The target is a MarR family transcriptional regulator from Actinomycetes, and the sequence used may be only one domain of it: MSEQTPREQLIAAVMAEVAAFQDGTDEVDEAAAARLGLNRTDLRCLSILSRTGPLTAGQLATAAGLTAGAITTVVDRLARAGYVQRVRDEQDRRRVTVEVTEEAAARFDEIWGPVGQASYQKLSRRSDAELRAIREFLQEGRKLQMEHAAQIRDDATAATSTRRGADS
The binder is a minibinder of 78 residues, and it started out as: SSPEESAALMAELEALRASGDDRGIKYLLLRVMYAASHGAPPSNVREIVRRAREHLPRFRSPDMKRRTAKVLERLAAR

Folding the sequences together gives this model.
């Protein structure tokens, strides 16, 4: 077996650190959910609302990949915790949106703010060239991940359609 | 945030100010707060805070004004 070159070893090390970083992100999300008194699905829905602004329950269910029954239960739990509220649209009184509260925003800031601050300090010690390279790597990586996720979903859809046709 | 995303946020804020949409301004600021909490504030966050603070006296609801002022204080403290 041939040995990997130093360059190949460095590339492999970077790939390993990406995987470890993803594991670290999962650990933070698990701890955050526990601290907020939420399960992971609840936290995900709260995060979606925080990023997008108000959504109807149906829009939130679609964004989270949940059924209508499941989203009702999630919204009830979030409302009881004080993290969301249901608000009737002033112009269409039949339309009710789910909206994050100032309490939820404050709790998110308490939990993620210190990590953001620490990360900023570490990044501020890098040269501009290093920061540009890191940003470019992360931007391209995110694009690749989104393309790959779409391909996985397309492959799963094709496999399901083939199976269903064969079973009929 | 990209320069285009930051410019779009400012344009959204100015439209909300022009229409007197106090609730819309609060939710824009909460979205900014979420991004900031995750280490990615818009590049123009200081200007967003300044312009929103200038608009606070025009809020029609005292409760909405109070709630929005608290969000602004947290954003400014960052």
């Amino acid at each position: 077996m041939s040995e990997q070159t130093p360059r190949e070893q460095l590339i492999a090390a970077v790939m390993a650190e990406v995987a470890a970083f993803q594991d670290g992100t999962d650990e933070v999300d698990e701890a955050a959910a526990a601290r907020l008194g939420l399960n992971r699905t609840d936290l995900r829905c709260l995060s979606i609302l925080s990023r997008t602004g108000p959504l109807t329950a149906g829009q939130l269910a679609t964004a989270a990949g949940l059924t209508a029954g499941a989203i009702t239960t999630v919204v009830d739990r979030l409302a009881r915790a004080g993290y969301v509220q249901r608000v009737r649209d002033e112009q269409d009184r039949r339309r009710v949106t789910v909206e994050v509260t100032e309490e939820a925003a404050a709790r998110f800031d308490e939990i993620w703010g210190p990590v953001g601050q620490a990360s900023y300090q570490k990044l501020s010690r890098r040269s501009d060239a290093e920061l540009r390279a890191i940003r470019e790597f992360l931007q391209e990586g995110r694009k690749l991940q989104m393309e790959h996720a779409a391909q996985i979903r397309d492959d799963a859809t094709a496999a399901t359609s083939t199976r269903r046709g064969a079973d009929s | 945030s990209s320069p285009e995303e930051s410019a779009a946020l400012m344009a959204e804020l100015e439209a909300l100010r022009a229409s007197g949409d106090d609730r819309g301004i609060k939710y824009l600021l909460l979205r900014v707060m979420y991004a900031a909490s995750h280490g990615a504030p818009p590049s123009n966050v200081r200007e967003i805070v300044r312009r929103a603070r200038e608009h606070l006296p025009r809020f029609r609801s005292p409760d909405m004004k109070r709630r929005t002022a608290k969000v602004l204080e947290r954003l400014a403290a960052r």
Nobody has made or tested any binder in this talk; the structures are computed, and so is every statement about binding.

The first design carried two substitutions, M10I and S37N. M10 is in the binder's helix 1 and had no steady contact with the target. S37 is in helix 2, where it hydrogen-bonded to the target's D109 and rested against it. Basically, M10I with S37N was predicted to push binding sharply downward, so the parent sequence stayed as it was. N37 still lay against D109 but lost the hydrogen bond, and elsewhere the binder's R31 let go of the target's G53. Those are small changes, and they don't really account for so large a drop.

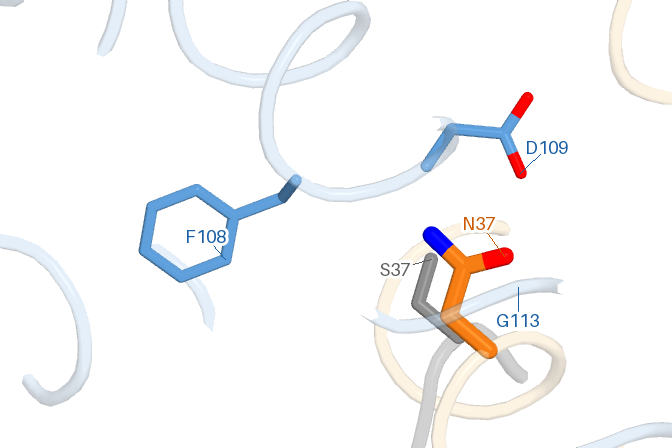
Close-up of S37N, with the old side chain in gray, the new one in orange and the target's F108, D109 and G113 in blue. Only one of the repeated predictions is pictured each time, with dashes for its possible hydrogen bonds; only those that persist from model to model count as bonds in the text.

The next design went back to S37 and paired it with its neighbor: S37L and H38F. In the parent sequence, S37 had its hydrogen bond to D109, and H38 sat against the target's W112. For S37L with H38F, predicted binding to the target was far lower, and neither was kept. L37 actually touched more of the target, reaching F108, D109 and W112, while F38 stayed on W112. A likely reason is that leucine is greasy and can't replace serine's hydrogen bond to a charged aspartate.

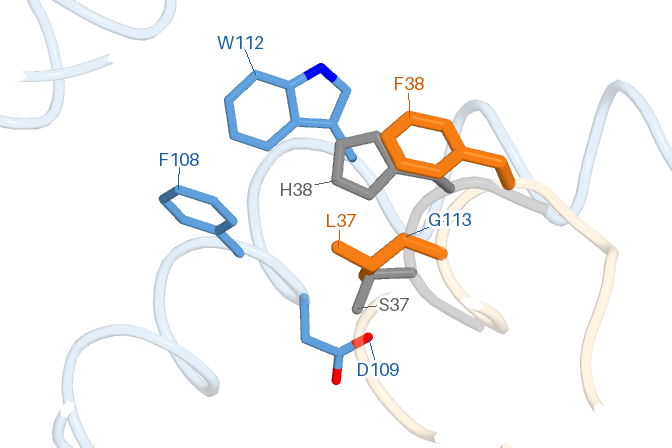
Close-up of S37L and H38F beside the target's F108, D109, W112 and G113.

Then came three substitutions together: L30M, Y34F and R74H. On helix 2, L30 only grazed S50, V100, E102 and A105 of the target, and Y34 packed against S47, S50, R51 and F108. On helix 4, R74 leaned on A106 and formed a salt bridge with D109. With L30M, Y34F and R74H, the association of this binder with the target was predicted to deteriorate, plainly though not drastically. The parent sequence held its place. M30 made firmer contact, with V100, T101 and E102, but F34 lost S47, and H74 kept A106 without the salt bridge. Histidine is mostly uncharged at neutral pH, which may be part of the problem, but the three changes can't be separated.

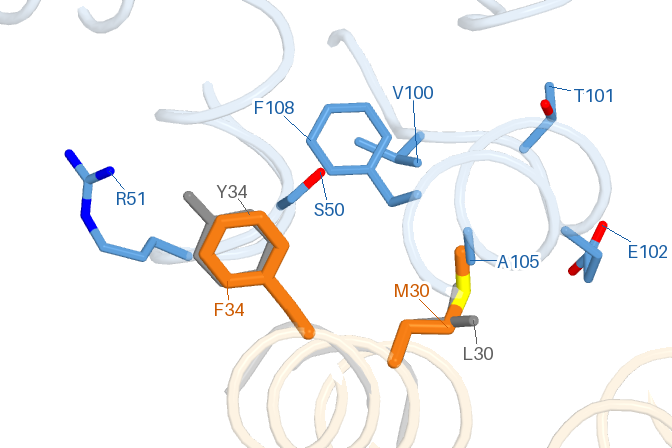
Close-up of Y34F and L30M with the target's S50, R51, V100, T101, E102, A105 and F108.

The following design brought back M10I and S37N and added Y27N. Y27, on helix 2, packed against P54 and E99 of the target and hydrogen-bonded to E99. M10 and S37 were as described before. Basically, M10I, Y27N and S37N together were predicted to push binding upward, a clear gain, and all three were carried into the parent sequence. N27 kept P54 and the hydrogen bond to E99, N37 touched D109 and W112, and the binder's K26 picked up a salt bridge with E99. Remember that M10I and S37N without Y27N were predicted to do badly, so in that company it's Y27N that makes the difference. Perhaps the smaller side chain leaves K26 freer to pair with E99.

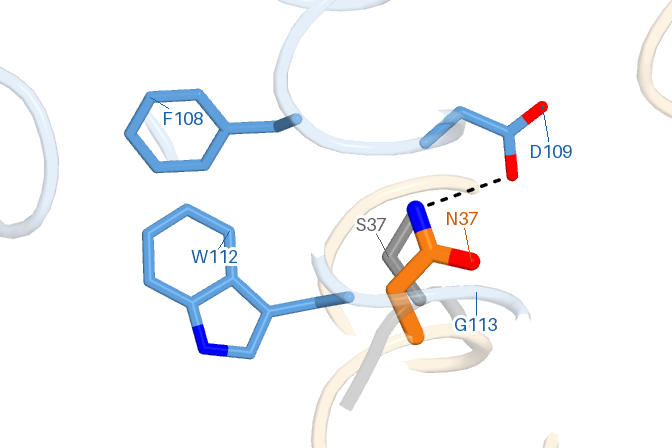
Close-up of S37N with the target's F108, D109, W112 and G113.

With that new parent sequence, the next design had K26E and N27Y. K26 now made salt bridges with both E99 and E102 of the target, and N27 had its contacts with P54 and E99. For K26E with N27Y, predicted binding to the target was far lower, and the parent sequence was unchanged. The model couldn't settle on how this binder sits, so there are no new contacts to read. Still, K26E puts a negative charge where two target glutamates were being paired, and repulsion is a fair guess.

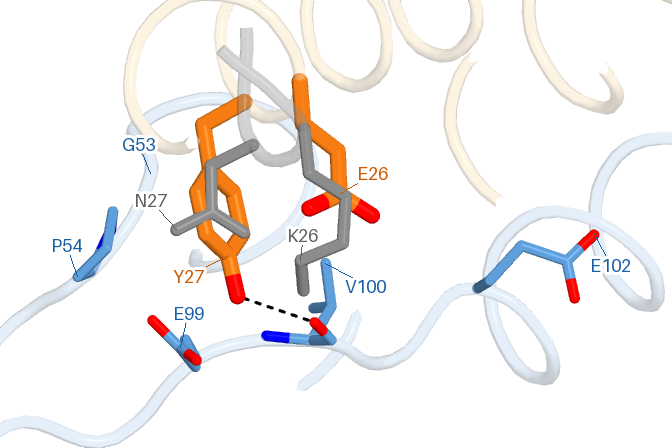
Close-up of N27Y and K26E near the target's G53, P54, E99, V100 and E102.

Next were N27T, R31D and R78Q. N27 touched P54 and E99, R31 on helix 2 packed over the target's T52 and G53, and R78, in the loop near the binder's end, formed a salt bridge with D109. With N27T, R31D and R78Q, the association of this binder with the target was predicted to deteriorate badly, and none was kept. Again there was no dependable placement to inspect. Glutamine is neutral, so losing the charge pair with D109 may have contributed, but nothing here singles out one culprit.

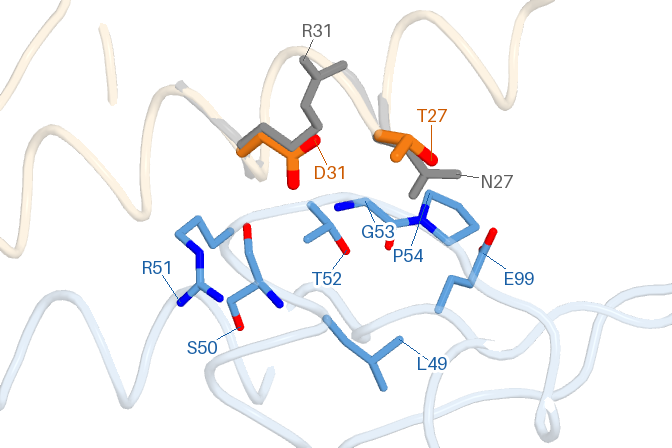
Close-up of R31D and N27T, laid onto the earlier design's pose, with the target's L49, S50, R51, T52, G53, P54 and E99.

Position 27 came up again, this time as N27H, together with R74W. N27 was as before, and R74 in this parent sequence was resting on A106 of the target. Basically, N27H with R74W was predicted to push binding downward, by a plain margin, and the parent sequence stayed. Here's the odd part: H27 kept its hydrogen bond to E99 and touched P54, E99 and V100, while W74 covered both E102 and A106. The contacts grew and the prediction still fell, so the contacts don't explain this one.

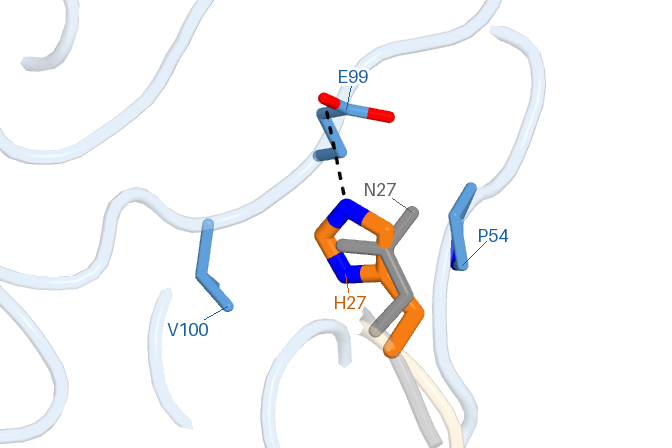
Close-up of N27H with the target's P54, E99 and V100.

The next design combined R23K, M33I and Y34F, all on helix 2. R23 lay along V87 and E99 of the target with a salt bridge to E99, M33 packed on A105 and D109, and Y34 covered S50, R51 and F108. For R23K, M33I and Y34F, predicted binding to the target was far lower, and the parent sequence was kept. F34 held its contacts and even added S47. K23, however, only skimmed V87 and E99, and I33 just brushed D109. Both replacements are smaller or shorter than what they replaced, so thinner contact at 23 and 33 is a reasonable suspicion.

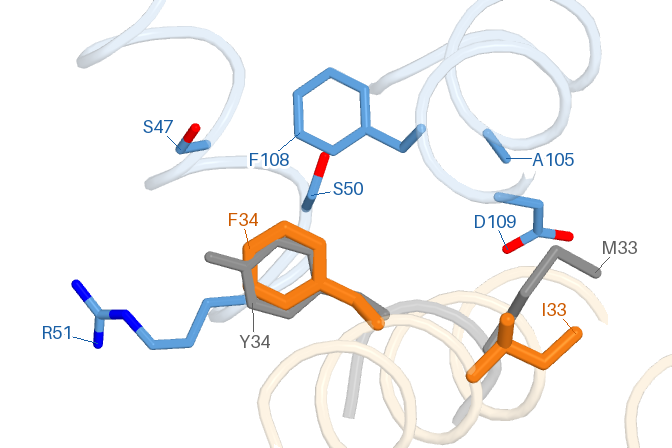
Close-up of Y34F and M33I with the target's S47, S50, R51, A105, F108 and D109.

Then two substitutions away from the interface, D22E and L28F. Both residues are on helix 2, and neither had a steady contact with the target. With D22E and L28F, the association of this binder with the target was predicted to improve, clearly, and both joined the parent sequence. E22 and F28 still didn't touch the target. Around them, R23 gained a hydrogen bond to the target's Q85, L30 settled on E102, and P42 reached Y120, while R23 stopped packing on E99, N37 on D109 and H38 on W112. Any benefit must be indirect, and the contacts don't tell us how it arises or which of the two matters.

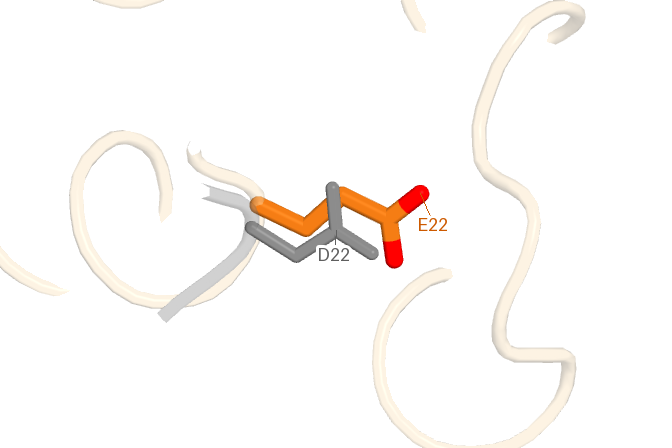
Close-up of D22E, where no target residue is close enough to be drawn.

The next design took on two arginines: R23E and R74Q. R23 now had its hydrogen bond to Q85, its packing on V87 and its salt bridge with E99. R74 touched A106 and D109 and made salt bridges with D109 and E110. Basically, R23E with R74Q was predicted to push binding steeply downward, and the parent sequence stood. E23 still lay against V87 and E99, now with like charges side by side, and Q74 kept only A106. Losing charge pairs at both positions, with repulsion added at 23, fits the result.

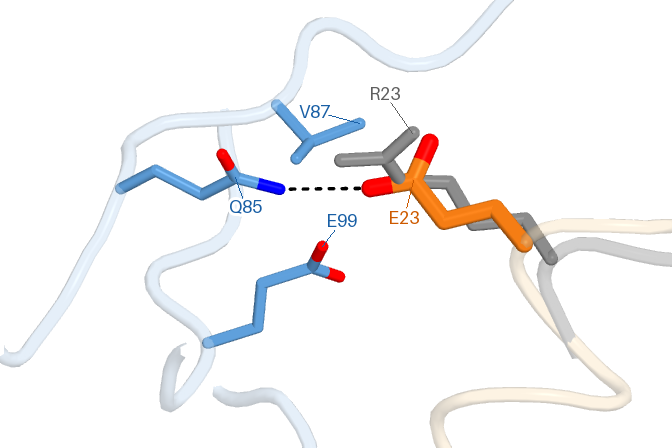
Close-up of R23E with the target's Q85, V87 and E99.

After that came L30F, R31K and R74S. L30 packed on E102 and A105 of the target, R31 on T52 and G53, and R74 had its pairs with D109 and E110. For L30F, R31K and R74S, predicted binding to the target was far lower, so nothing changed in the parent sequence. F30 spread over V100, T101, E102 and A105, and K31 touched R51 and T52, but S74 had no steady contact at all. Serine is short and uncharged, and that may well have hurt, though the other two came along with it.

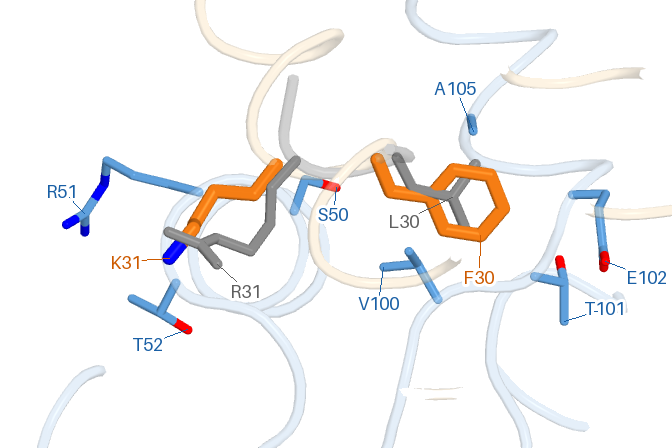
Close-up of L30F and R31K with the target's S50, R51, T52, V100, T101, E102 and A105.

Next, R23K, R31I and R67K. R23 and R31 we've met; R67, on helix 4, packed on the target's E102 and formed a salt bridge with it. With R23K, R31I and R67K, the association of this binder with the target was predicted to deteriorate severely, and the parent sequence was retained. No reliable pose came out. Lysine keeps the positive charge at 23 and 67, so lost charge there can't be the reason, and we can't say which change did the damage.

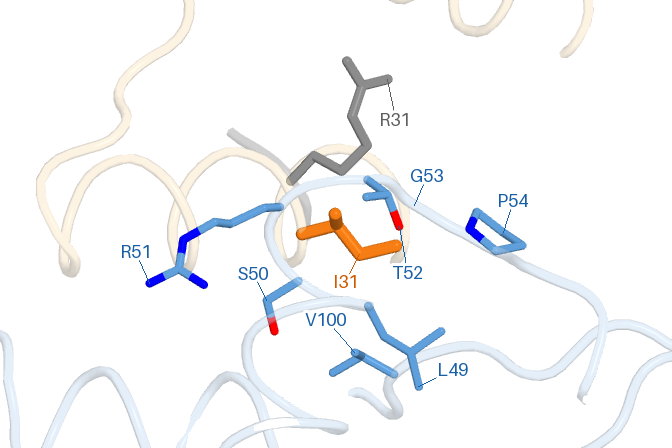
Close-up of R31I with the target's L49, S50, R51, T52, G53, P54 and V100.

The next one had R23Q, R31Q and Y34R. R23 paired with E99, R31 packed on T52 and G53, and Y34 now rested on S50 and R51 of the target. Basically, R23Q, R31Q and Y34R were predicted to push binding far downward, and the parent sequence was left alone. The binder's position was again uncertain. One plausible factor is that glutamine at 23 is neutral and can't form the salt bridge with E99.

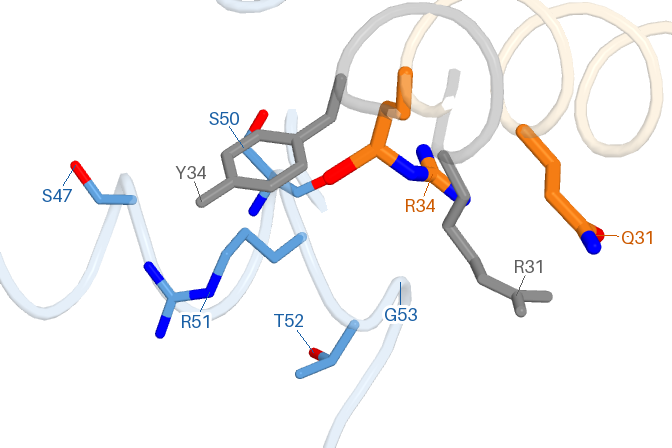
Close-up of Y34R and R31Q with the target's S47, S50, R51, T52 and G53.

Then R23I, R74I and R78D. Between them, these three arginines had salt bridges with E99, D109 and E110 of the target. For R23I, R74I and R78D, predicted binding to the target was far lower, and none was adopted. The model offered no trustworthy arrangement. Two positive charges had become greasy and a third negative, all facing acidic residues, which is probably reason enough.

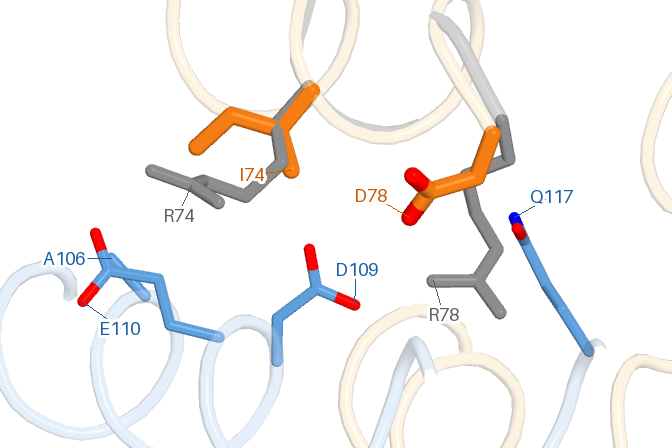
Close-up of R74I and R78D, laid onto the earlier design's pose, with the target's A106, D109, E110 and Q117.

And then K26Y, L30G and Y34F. K26 had its salt bridges with E99 and E102, L30 packed on E102 and A105, and Y34 on S50 and R51. With K26Y, L30G and Y34F, the association of this binder with the target was predicted to deteriorate greatly, and the parent sequence survived. Once more, no pose could be relied on. Tyrosine gives up the positive charge and glycine has no side chain to pack, so either could be involved.

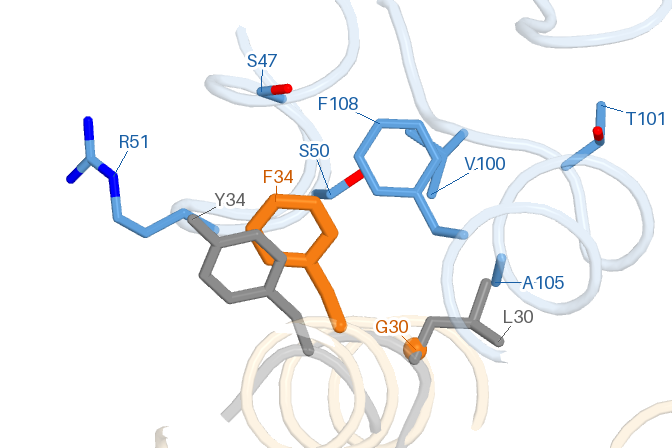
Close-up of Y34F and L30G, laid onto the earlier design's pose, with the target's S47, S50, R51, V100, T101, A105 and F108.

So the best design overall is the parent sequence with M10I, D22E, Y27N, L28F and S37N, and its binding is predicted to be far better than the starting binder's: SSPEESAALIAELEALRASGDERGIKNFLLRVMYAANHGAPPSNVREIVRRAREHLPRFRSPDMKRRTAKVLERLAAR

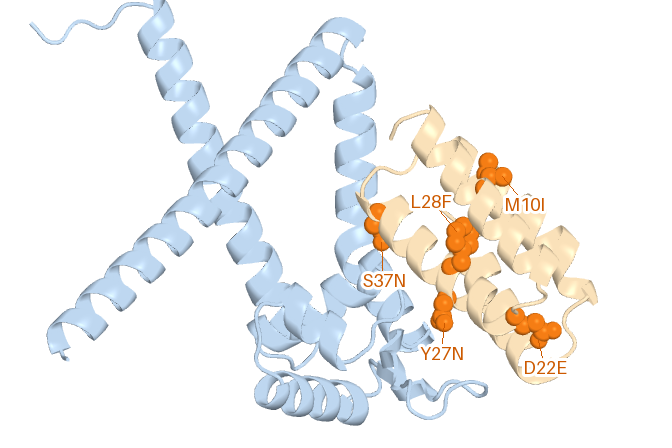
The whole final complex, target in pale blue and binder in pale orange, with the side chains that differ from the start as orange spheres.

What does this target want from a binder? It shows an acidic face, and the predictions favor meeting it with positive charge: R23, K26 and R67 opposite E99 and E102, and R74 and R78 opposite D109 and E110. Every design that changed one of these was predicted to do worse, always with other substitutions alongside, so the cost of each alone is unknown. Acidic replacements look like the ones to avoid most. Lysine isn't a proven stand-in for arginine at 23 or 67 either.

Between the charges, the predictions favor keeping L30 on E102 and A105, M33 on A105 and D109, R31 over T52 and G53, and Y34 on S50 and R51. Larger contact at 30 didn't rescue a design, and phenylalanine at 34 never appeared in one that improved. At 27, a small polar asparagine that touches P54 and hydrogen-bonds to E99 has the clearest support. At 37, near D109 and W112, asparagine works in the best design, whereas leucine came with a large predicted loss. Finally, positions that never touch the target, such as 22 and 28, are still worth trying, because changing that pair was predicted to help.